This site on the ribosome maturation factor RimM from Chloroflexota posed a problem of mixed chemistry. Its strands and loops set branched hydrophobic side chains among glutamates and an arginine, so a binder had to cover greasy surface without leaving nearby charges stranded.

Target sequence: MGSNDLILIGKVIKTTGIDGFLIVQAYSEKSNRFIANQEFHIDNKRYIVENTKNSNKNHKVKFYDVNSLDEAKNLIGKDIMQSKAMLPNKNKDSFYHYQILDSNVLTDKGNNLGKVVEIIETGSNDVLVVRNNKEEILIPLLSGVLIKYNEKTNTLIVQLPYKI

The starting antibody Fv: VH: QVQLQQSGAELVKPGASVKLSCKASGYTSTIFFFHWVKQRPGQGLEWIGEIFTQLGITNYNQIFEGKATLTVDKSSTTAYLQLSSLTSEDSAVYYCARRDNSIYAMGYWGQGTSVTVSS VL: DIVMTQSPSSLTVTAGEKVTMTCKSSQSIFSYLRGRDRFTWYQQIPGQPPKLLIYWASTRFSGVPDRFTGSGSGTDFTLTISSVQAEDLAVYYCQNGNVKTITFGVGTKLELK

In silico complex, binder last:
């Protein structure tokens, strides 16, 4: 299963106005989900938010390239999906939690630390639990620790703030 | 059997500080959080904050920032709550609790420590 | 902060009756990492510390009797006690498990006639 796993997050309820705006229902009341430049999938087509006005559970959403009532009508009643890659996370370092889980971890000097088996969410710096055959290593995600992630090898490169 | 043993009741004067302890025992994992919860007489539960035992990483309820300081001694698996500049509003029972990462809930609670602030 | 609104504030019932209480969060507490709502019910018997009843909205903690059922999703959650017993007299608190800020509801008090 690649990065294309889609999560159901809402439904197109109706059109509003003549310029392509939609009323959408979010299945959770997260206010930040329908914001400009966010990508969604409806009927396996990609849609990107141009404009939005949000309320408690109903949102007025304009997608790029949906510019008329007729175009908007084609979306009524359809499920709104979002890729797991686009889901919000608490990590400010632009890495998504699910990308990090089960990744192989190397230091910047090439030492293999094992696999990420768990992420501990602390409300501040999240902590990776990295396990190999001998031990568990806790890596707090302080500034500068995450160097890069290689998607092809599922490998996370880290720089440890202390010697091992 | 997981157990949390809290320190004894405190009778203190306004303006003083107090440090409460919570010792955890009977567990197989060291990867968990201590939480602290305040309950004033006849009132509900108020979350103070949490501390991750292994690394000492803290997270506070904003209204307790400056009032509460959380620390942990990993070697004895004991968490501490320090309350400063005590007032009558700080008179309450203070609970410690353990949250394991796997269940995302406070599964085990101490017996509570009563703090009474009086002149 | 996430406000947890419990209803009703109190219930007076006869032993053996079915009891239902609700808790609404002011915003979603769904964890996409875990695929579940970070929603918890606690029981506090007078004079005792709280005890965990239900976590992940519907999972009973070890030792919790089958008569306790948690349900709901999104922002609306329900605790049901299928046949109330004397030992169930307590205040029931809901809690959001938001990583940044944890908040409790004000509680629902359960009493017997």
């Amino acid at each position: 299963m690649g990065s294309n796993d889609l999560i159901l997050i809402g439904k197109v309820i109706k059109t509003t106005g003549i310029d392509g705006f939609l009323i959408v229902q979010a299945y959770s009341e997260k206010s930040n989900r329908f914001i400009a430049n966010q990508e969604f999938h409806i009927d396996n087509k990609r849609y990107i938010v141009e404009n939005t006005k949000n309320s408690n559970k109903n949102h007025k959403v304009k997608f790029y390239d949906v510019n008329s009532l007729d175009e908007a009508k084609n979306l009524i009643g359809k499920d709104i999906m979002q890729s797991k890659a686009m889901l919000p996370n608490k990590n400010k370092d632009s890495f998504y939690h699910y990308q990090i889980l089960d990744s192989n971890v190397l230091t910047d000097k090439g030492n293999n630390l094992g696999k990420v088996v768990e992420i501990i969410e602390t409300g501040s710096n999240d902590v990776l639990v990295v396990r190999n055959n001998k031990e568990e290593i806790l890596i707090p995600l302080l500034s500068g620790v995450l160097i890069k992630y290689n998607e092809k090898t599922n490998t996370l490169i880290v720089q440890l703030p202390y010697k091992i | 059997q997981v157990q949390l043993q809290q320190s004894g009741a405190e009778l203190v004067k306004p303006g003083a500080s107090v440090k409460l302890s919570c010792k955890a025992s009977g567990y197989t994992s060291t990867i968990f959080f201590f939480h602290w919860v305040k309950q004033r007489p006849g009132q509900g539960l108020e979350w103070i904050g949490e501390i991750f035992t292994q690394l000492g990483i803290t997270n506070y309820n904003q209204i307790f920032e400056g009032k509460a300081t959380l620390t942990v001694d990993k070697s004895s698996t004991t968490a501490y709550l320090q309350l400063s500049s005590l007032t009558s509003e700080d008179s309450a029972v203070y609970y410690c609790a353990r949250r394991d990462n796997s269940i995302y809930a406070m599964g085990y609670w101490g017996q509570g420590t009563s703090v009474t602030v009086s002149s | 902060d996430i406000v947890m609104t419990q209803s009703p504030s109190s219930l007076t019932v006869t032993a053996g009756e079915k009891v239902t209480m609700t808790c609404k969060s002011s915003q979603s507490i769904f964890s996409y990492l875990r695929g579940r709502d970070r929603f918890t019910w606690y029981q506090q018997i007078p004079g005792q510390p709280p005890k965990l009843l239900i976590y992940w909205a519907s999972t009973r903690f070890s030792g919790v009797p089958d008569r306790f059922t948690g349900s709901g999703s999104g922002t609306d959650f329900t605790l049901t006690i299928s046949s109330v017993q004397a030992e169930d007299l307590a205040v029931y608190y809901c809690q959001n498990g938001n990583v940044k800020t944890i908040t409790f509801g004000v509680g629902t008090k359960l009493e017997l006639k």

Numbering is sequential along each chain. Binder residues carry the label VH or VL, and unlabelled residues belong to the target. No experimental measurements were used, so all structures and binding effects are computational predictions.

## Mutant 1

VH N101W + VL L33H changed VH Asn101, which hydrogen-bonded to Glu118 and packed against Ile120, and VL Leu33, which touched His97 and Glu121. Predicted binding was far worse than that of the parent sequence. No reliable pose emerged. Tryptophan may have been too bulky for a small polar residue's place, though the histidine could also have contributed.

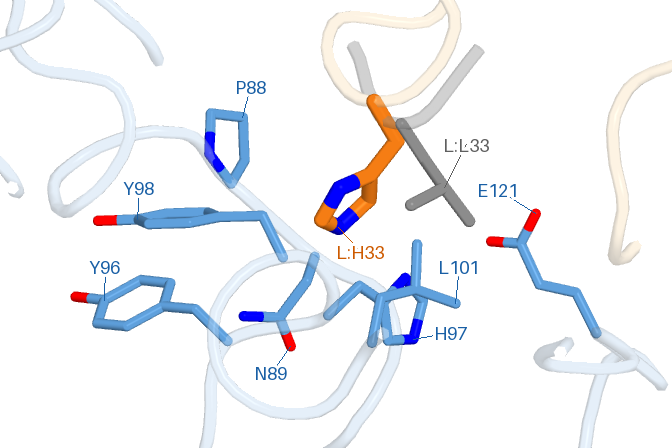
VL L33H is shown near His97 and Glu121, with the old side chain gray, the new one orange and target residues blue. Dashes in these pictures mark polar contacts in a single prediction; the discussion ignores those that don't recur across predictions.

## Mutant 2

VH L55I + VL R38H altered the contact of VH Leu55 with Val127 and the salt bridge from VL Arg38 to Glu121. The pair made for a much worse predicted binder. Its placement was uncertain, but histidine, shorter than arginine and mostly neutral, would be a poor partner for that glutamate.

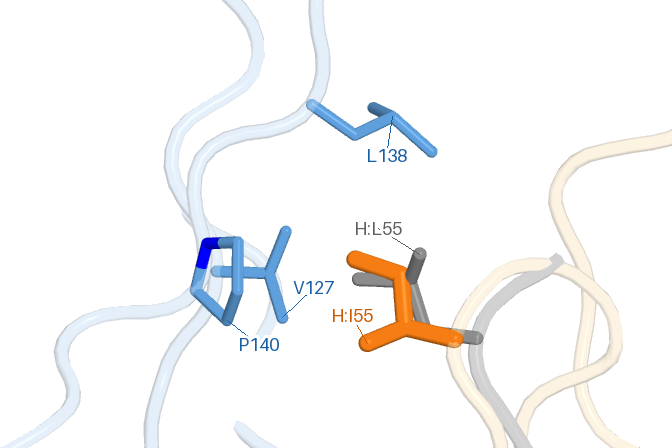
VH L55I is shown with Val127, Leu138 and Pro140.

## Mutant 3

VH F52L + VL R34E replaced VH Phe52, which lay against Ile120 and Leu138, and VL Arg34, which paired with Glu118 and hydrogen-bonded to the Ile119 backbone. In the model, these edits appeared to impair binding severely. The complex could not be placed confidently. Putting an acid beside Glu118 plausibly turned attraction into repulsion.

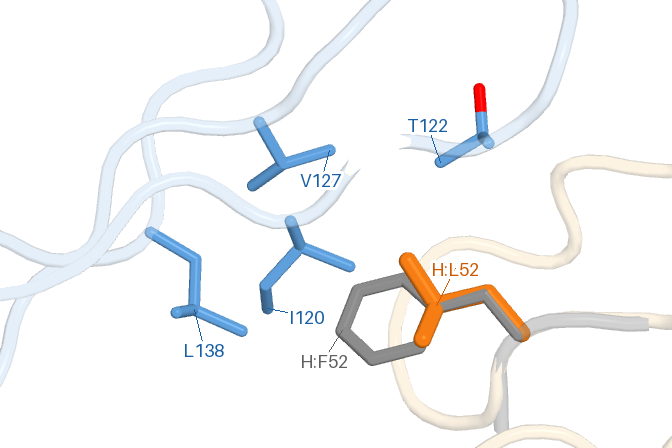
VH F52L is shown with Ile120, Thr122, Val127 and Leu138.

## Mutant 4

In VH F33V + VL S28I, the outgoing VH Phe33 covered Ile120 and Thr122, while VL Ser28 had no stable contact. Predicted binding dropped sharply. There was no dependable pose to inspect, but valine probably could not span the surface that the ring had covered.

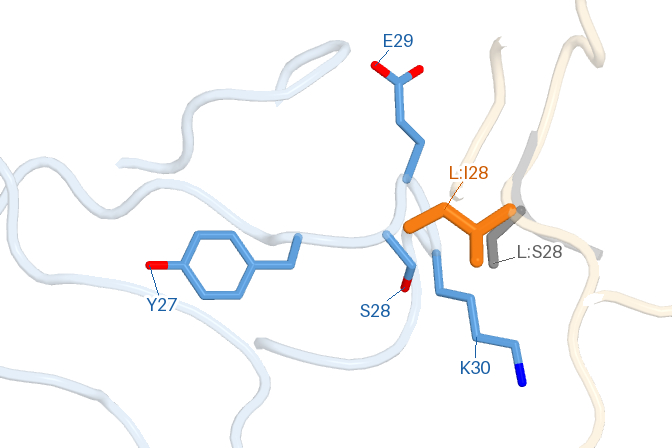
VL S28I is shown with Tyr27, Ser28, Glu29 and Lys30 of the target.

## Mutant 5

VL F30L + VL V99F changed VL Phe30, which had no lasting contact, and VL Val99, which rested on Glu121 and Thr122. Computed binding was worse than that of the parent sequence. The pose was unresolved. A rigid ring may have crowded the target's loop, or losing VL Phe30 may have unsettled the antibody's own.

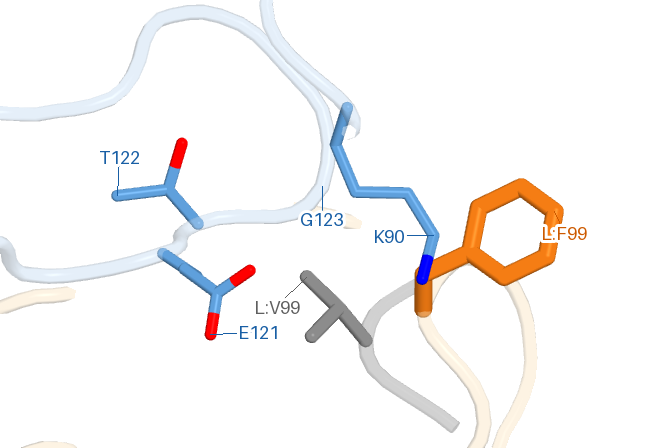
VL V99F is shown with Glu121, Thr122 and Gly123.

## Mutant 6

VH I31K + VL L33N replaced VH Ile31, which packed against Ile120, and VL Leu33, which lay against His97 and Glu121. Together they made for a better predicted binder and became the parent sequence.

In a shifted pose, VH Lys31 touched Ile120 and Val129 and formed a salt bridge with Glu136, despite the nearby positive Arg131. VL Asn33 packed against His97 and hydrogen-bonded to its backbone, while VL Arg34 lost its bridge to Glu118. Lysine likely suited this border because its hydrocarbon stem can cover greasy residues while its tip reaches an acid, although either edit could have supplied the gain.

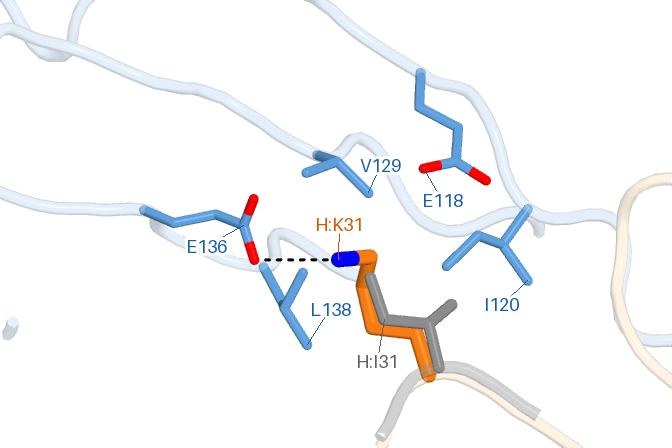
VH I31K is shown with Glu118, Ile120, Val129, Glu136 and Leu138.

## Mutant 7

VH L55A + VL R34T shortened VH Leu55, now lying across Val127, Leu138 and Pro140, and VL Arg34, now only brushing Ile119 and Glu121. The modelled edits appeared to impair binding. VH Ala55 merely grazed Pro140, and VL Thr34 held no contact. VH Phe52 and VH Ile57 gained packing as the pose moved, but apparently too little to compensate.

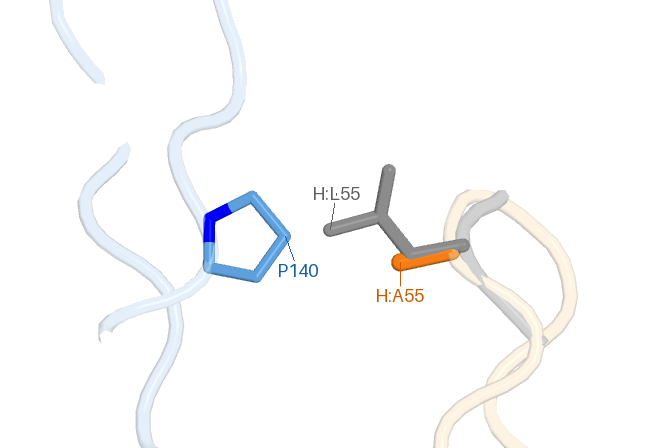
VH L55A is shown with Pro140.

## Mutant 8

VH F52L + VL Y32D changed VH Phe52, then resting on Ile120, and VL Tyr32, which had no regular partner. Predicted binding fell. The pose shifted, yet VH Leu52 still touched Ile120 and VL Asp32 remained unengaged. The contacts did not explain the loss.

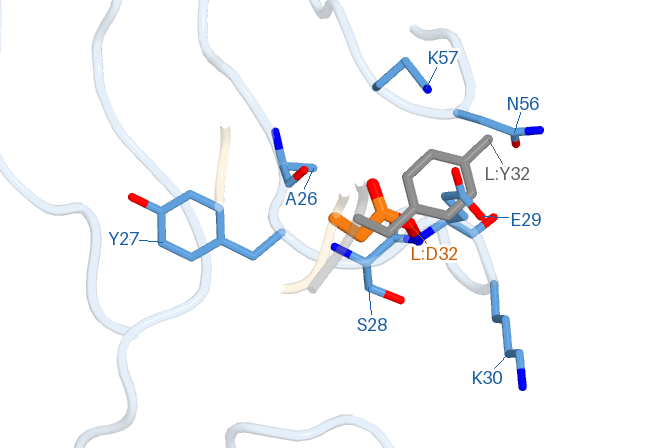
VL Y32D is shown with the target's Tyr27, Glu29, Lys30 and Lys57.

## Mutant 9

VH F52K + VH I57L altered the packing of VH Phe52 on Ile120 and of VH Ile57 on Thr122. Binding was predicted to be far worse than that of the parent sequence. No trustworthy pose was found. The lysine may have brought a charge into hydrophobic surroundings with no acid to receive it.

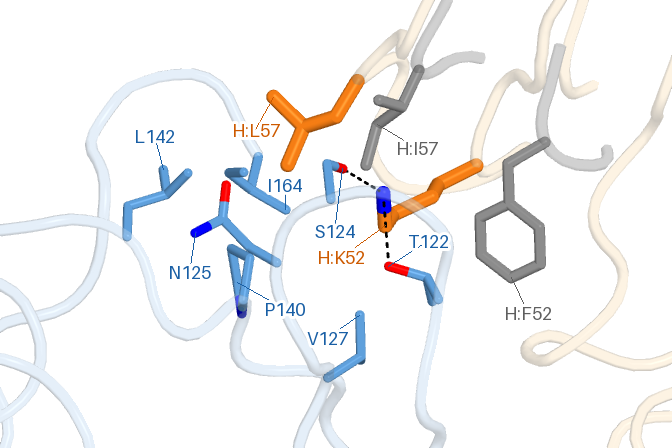
VH F52K + VH I57L is shown with Thr122, Ser124, Val127 and Pro140.

## Mutant 10

VH F52Y + VH I57T put hydroxyl groups at those same contacts with Ile120 and Thr122. This made for a worse predicted binder. VH Tyr52 stayed on Ile120, but VH Thr57 lost hold of the target. In the shifted pose, VH Lys31 also left Ile120, while VH Asn101 gained a hydrogen bond to the Glu121 backbone. Reduced nonpolar packing was the likely cost.

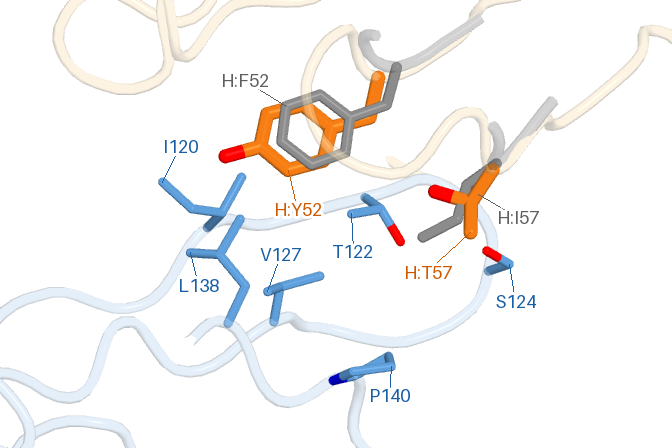
VH F52Y + VH I57T is shown with Ile120, Thr122, Val127 and Leu138.

## Mutant 11

VH F52I + VL F30L removed two rings, that of VH Phe52 on Ile120 and that of VL Phe30, which lacked a steady partner. In the model, this appeared to impair binding greatly. The pose was uncertain. Both positions had featured in earlier setbacks, so either ring might have mattered, for packing or for loop shape.

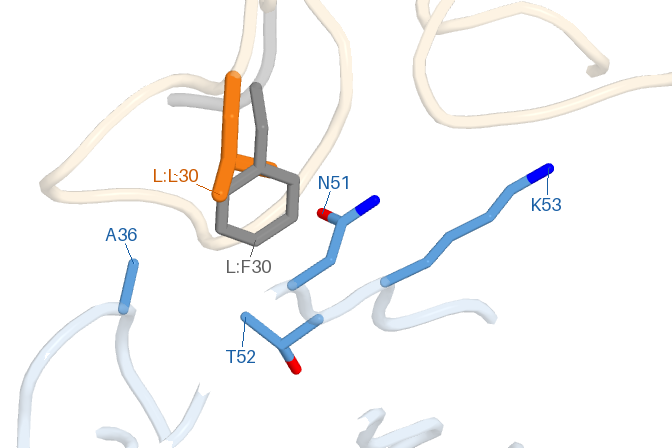
VL F30L is shown with Ala36, Asn51, Thr52 and Lys53 of the target.

## Mutant 12

VH N59S + VL I102P changed VH Asn59, which sat against Gly123, and VL Ile102, which made no consistent contact. Predicted binding rose, and this mutant became the parent sequence.

VH Ser59 still touched Gly123, and VL Pro102 stayed clear of the target. As the pose adjusted, VH Glu50 hydrogen-bonded to the Gly123 backbone and VH Lys31 added a salt bridge to Glu118, although VL Asn33 lost its bond to His97. The smaller serine may have let the target's loop settle closer, or proline may have stiffened the antibody's loop.

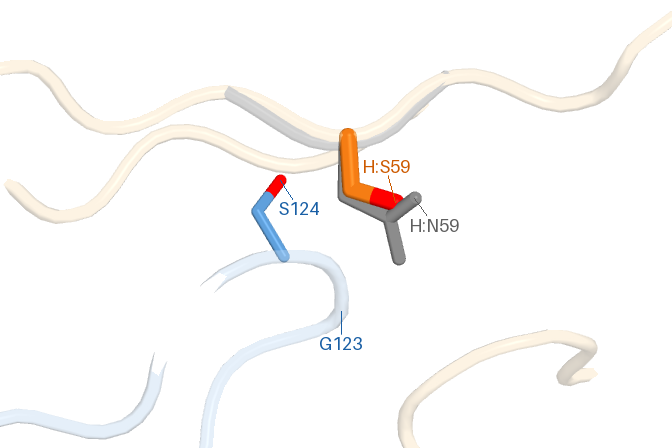
VH N59S is shown with Gly123 and Ser124.

## Mutant 13

VH F33G + VH S59Y stripped the ring of VH Phe33 from Ile120 and Thr122 and enlarged VH Ser59 beside Gly123. Computed binding was far worse than that of the parent sequence. No convincing pose remained. Glycine probably left a cavity, and tyrosine may have crowded the loop.

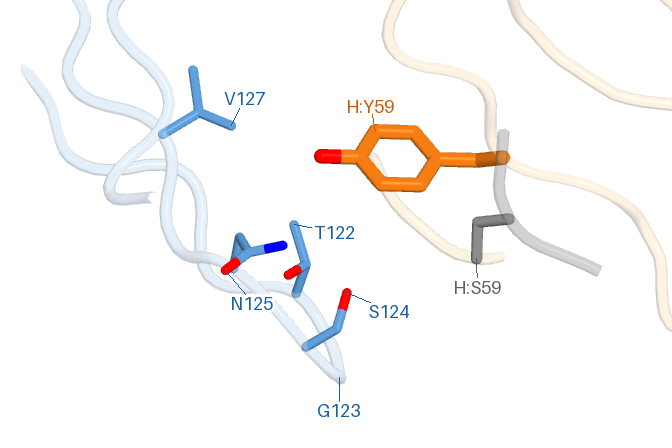
VH S59Y is shown with Thr122, Gly123 and Ser124.

## Mutant 14

VH L55T + VH N101Y replaced VH Leu55, on Val127, Leu138 and Pro140, and VH Asn101, which touched Ile120 and hydrogen-bonded to Glu118 and the Ile119 backbone. The pair made for a worse predicted binder.

VH Thr55 only skimmed Val127 and Pro140. VH Tyr101 kept the Glu118 bond and Ile120 contact but missed the backbone. The pose moved, breaking the VH Lys31 bridge to Glu118 and the VH Arg99 bond to the Glu121 backbone. Thinner packing and a disturbed polar network probably both counted.

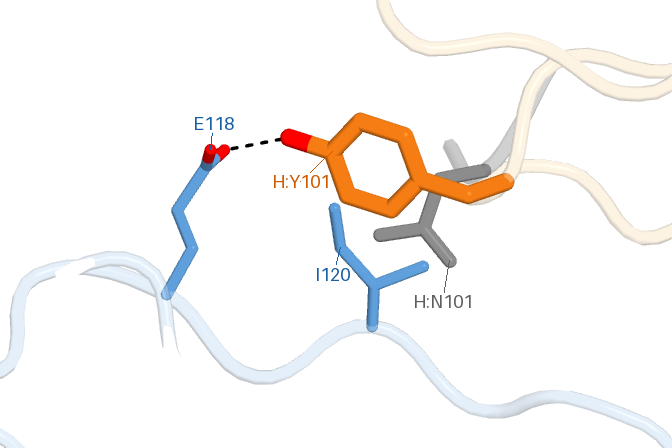
VH N101Y is shown with Glu118 and Ile120.

## Mutant 15

VL Y32N + VL V99L changed the unengaged VL Tyr32 and VL Val99, which touched Thr122. The modelled edits appeared to leave binding about the same, and the parent sequence was kept. VL Asn32 grazed Ala85 and Met86, and VL Leu99 covered Glu121 as well as Thr122. With the pose shifted, VL Asn33 bonded to Glu121 but VH Lys31 lost Glu118, so gains and losses may have cancelled.

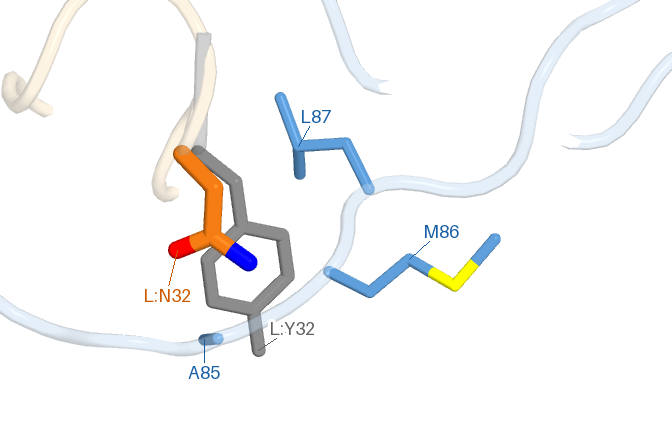
VL Y32N is shown with Ala85, Met86 and Leu87.

## Mutant 16

VH Q54A + VL T101L replaced VH Gln54, which packed against Leu138, and VL Thr101, which had no persistent contact. Predicted binding rose, and both edits were kept. The pose shifted, with VH Ala54 scarcely reaching Leu138 and VL Leu101 not engaging the target. Removing a polar amide from greasy surface may have helped, but the contacts gave no clear explanation.

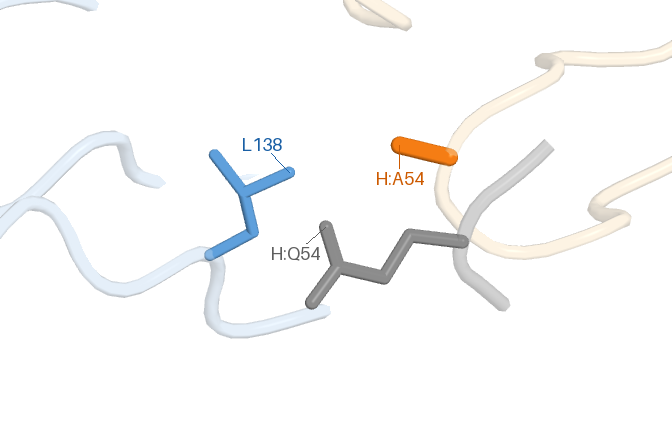
VH Q54A is shown with Leu138.

## What the predictions favored

Mutant 16 was the best design, carrying VH I31K + Q54A + N59S and VL L33N + T101L + I102P. Its predicted binding was far better than at the start, and its interface was modelled with moderate confidence.

Final sequence: VH: QVQLQQSGAELVKPGASVKLSCKASGYTSTKFFFHWVKQRPGQGLEWIGEIFTALGITSYNQIFEGKATLTVDKSSTTAYLQLSSLTSEDSAVYYCARRDNSIYAMGYWGQGTSVTVSS VL: DIVMTQSPSSLTVTAGEKVTMTCKSSQSIFSYNRGRDRFTWYQQIPGQPPKLLIYWASTRFSGVPDRFTGSGSGTDFTLTISSVQAEDLAVYYCQNGNVKLPTFGVGTKLELK

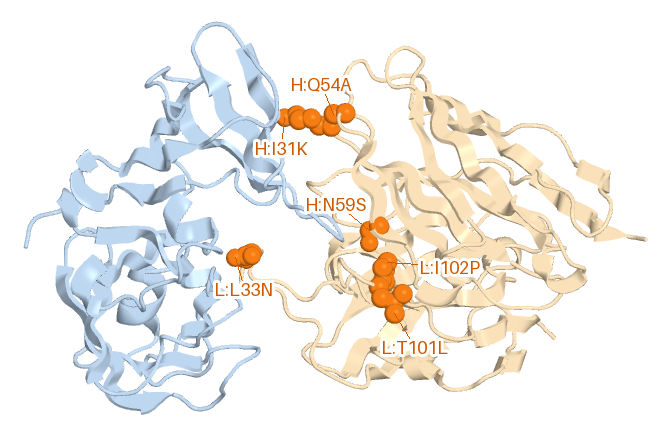
The final complex is shown with the target pale blue, the binder pale orange and side chains that differ from the start as orange spheres.

Because edits came in pairs, preferences at single positions remained inferences. The predictions favored a hydrophobic center, with phenylalanines at VH 33 and VH 52 over Ile120, VH Leu55 across Val127, Leu138 and Pro140, and VH Ile57 and a modest aliphatic residue at VL 99 against Thr122.

Around it, they favored long positive side chains facing the acids: VH Lys31 for Glu118 and Glu136, and VL Arg34 and VL Arg38 for Glu121. Compact polar residues suited VH 101 by Glu118, VH 59 by Gly123 and VL 33 by His97, while VH Glu50, VH Arg99 and VL Lys100 hydrogen-bonded to the backbone of the target's loop.

The changes to avoid, by these predictions, were shrinking the hydrophobic center or making it polar, replacing the arginines that faced the glutamates, and putting large rings at VH 59, VH 101 or VL 99.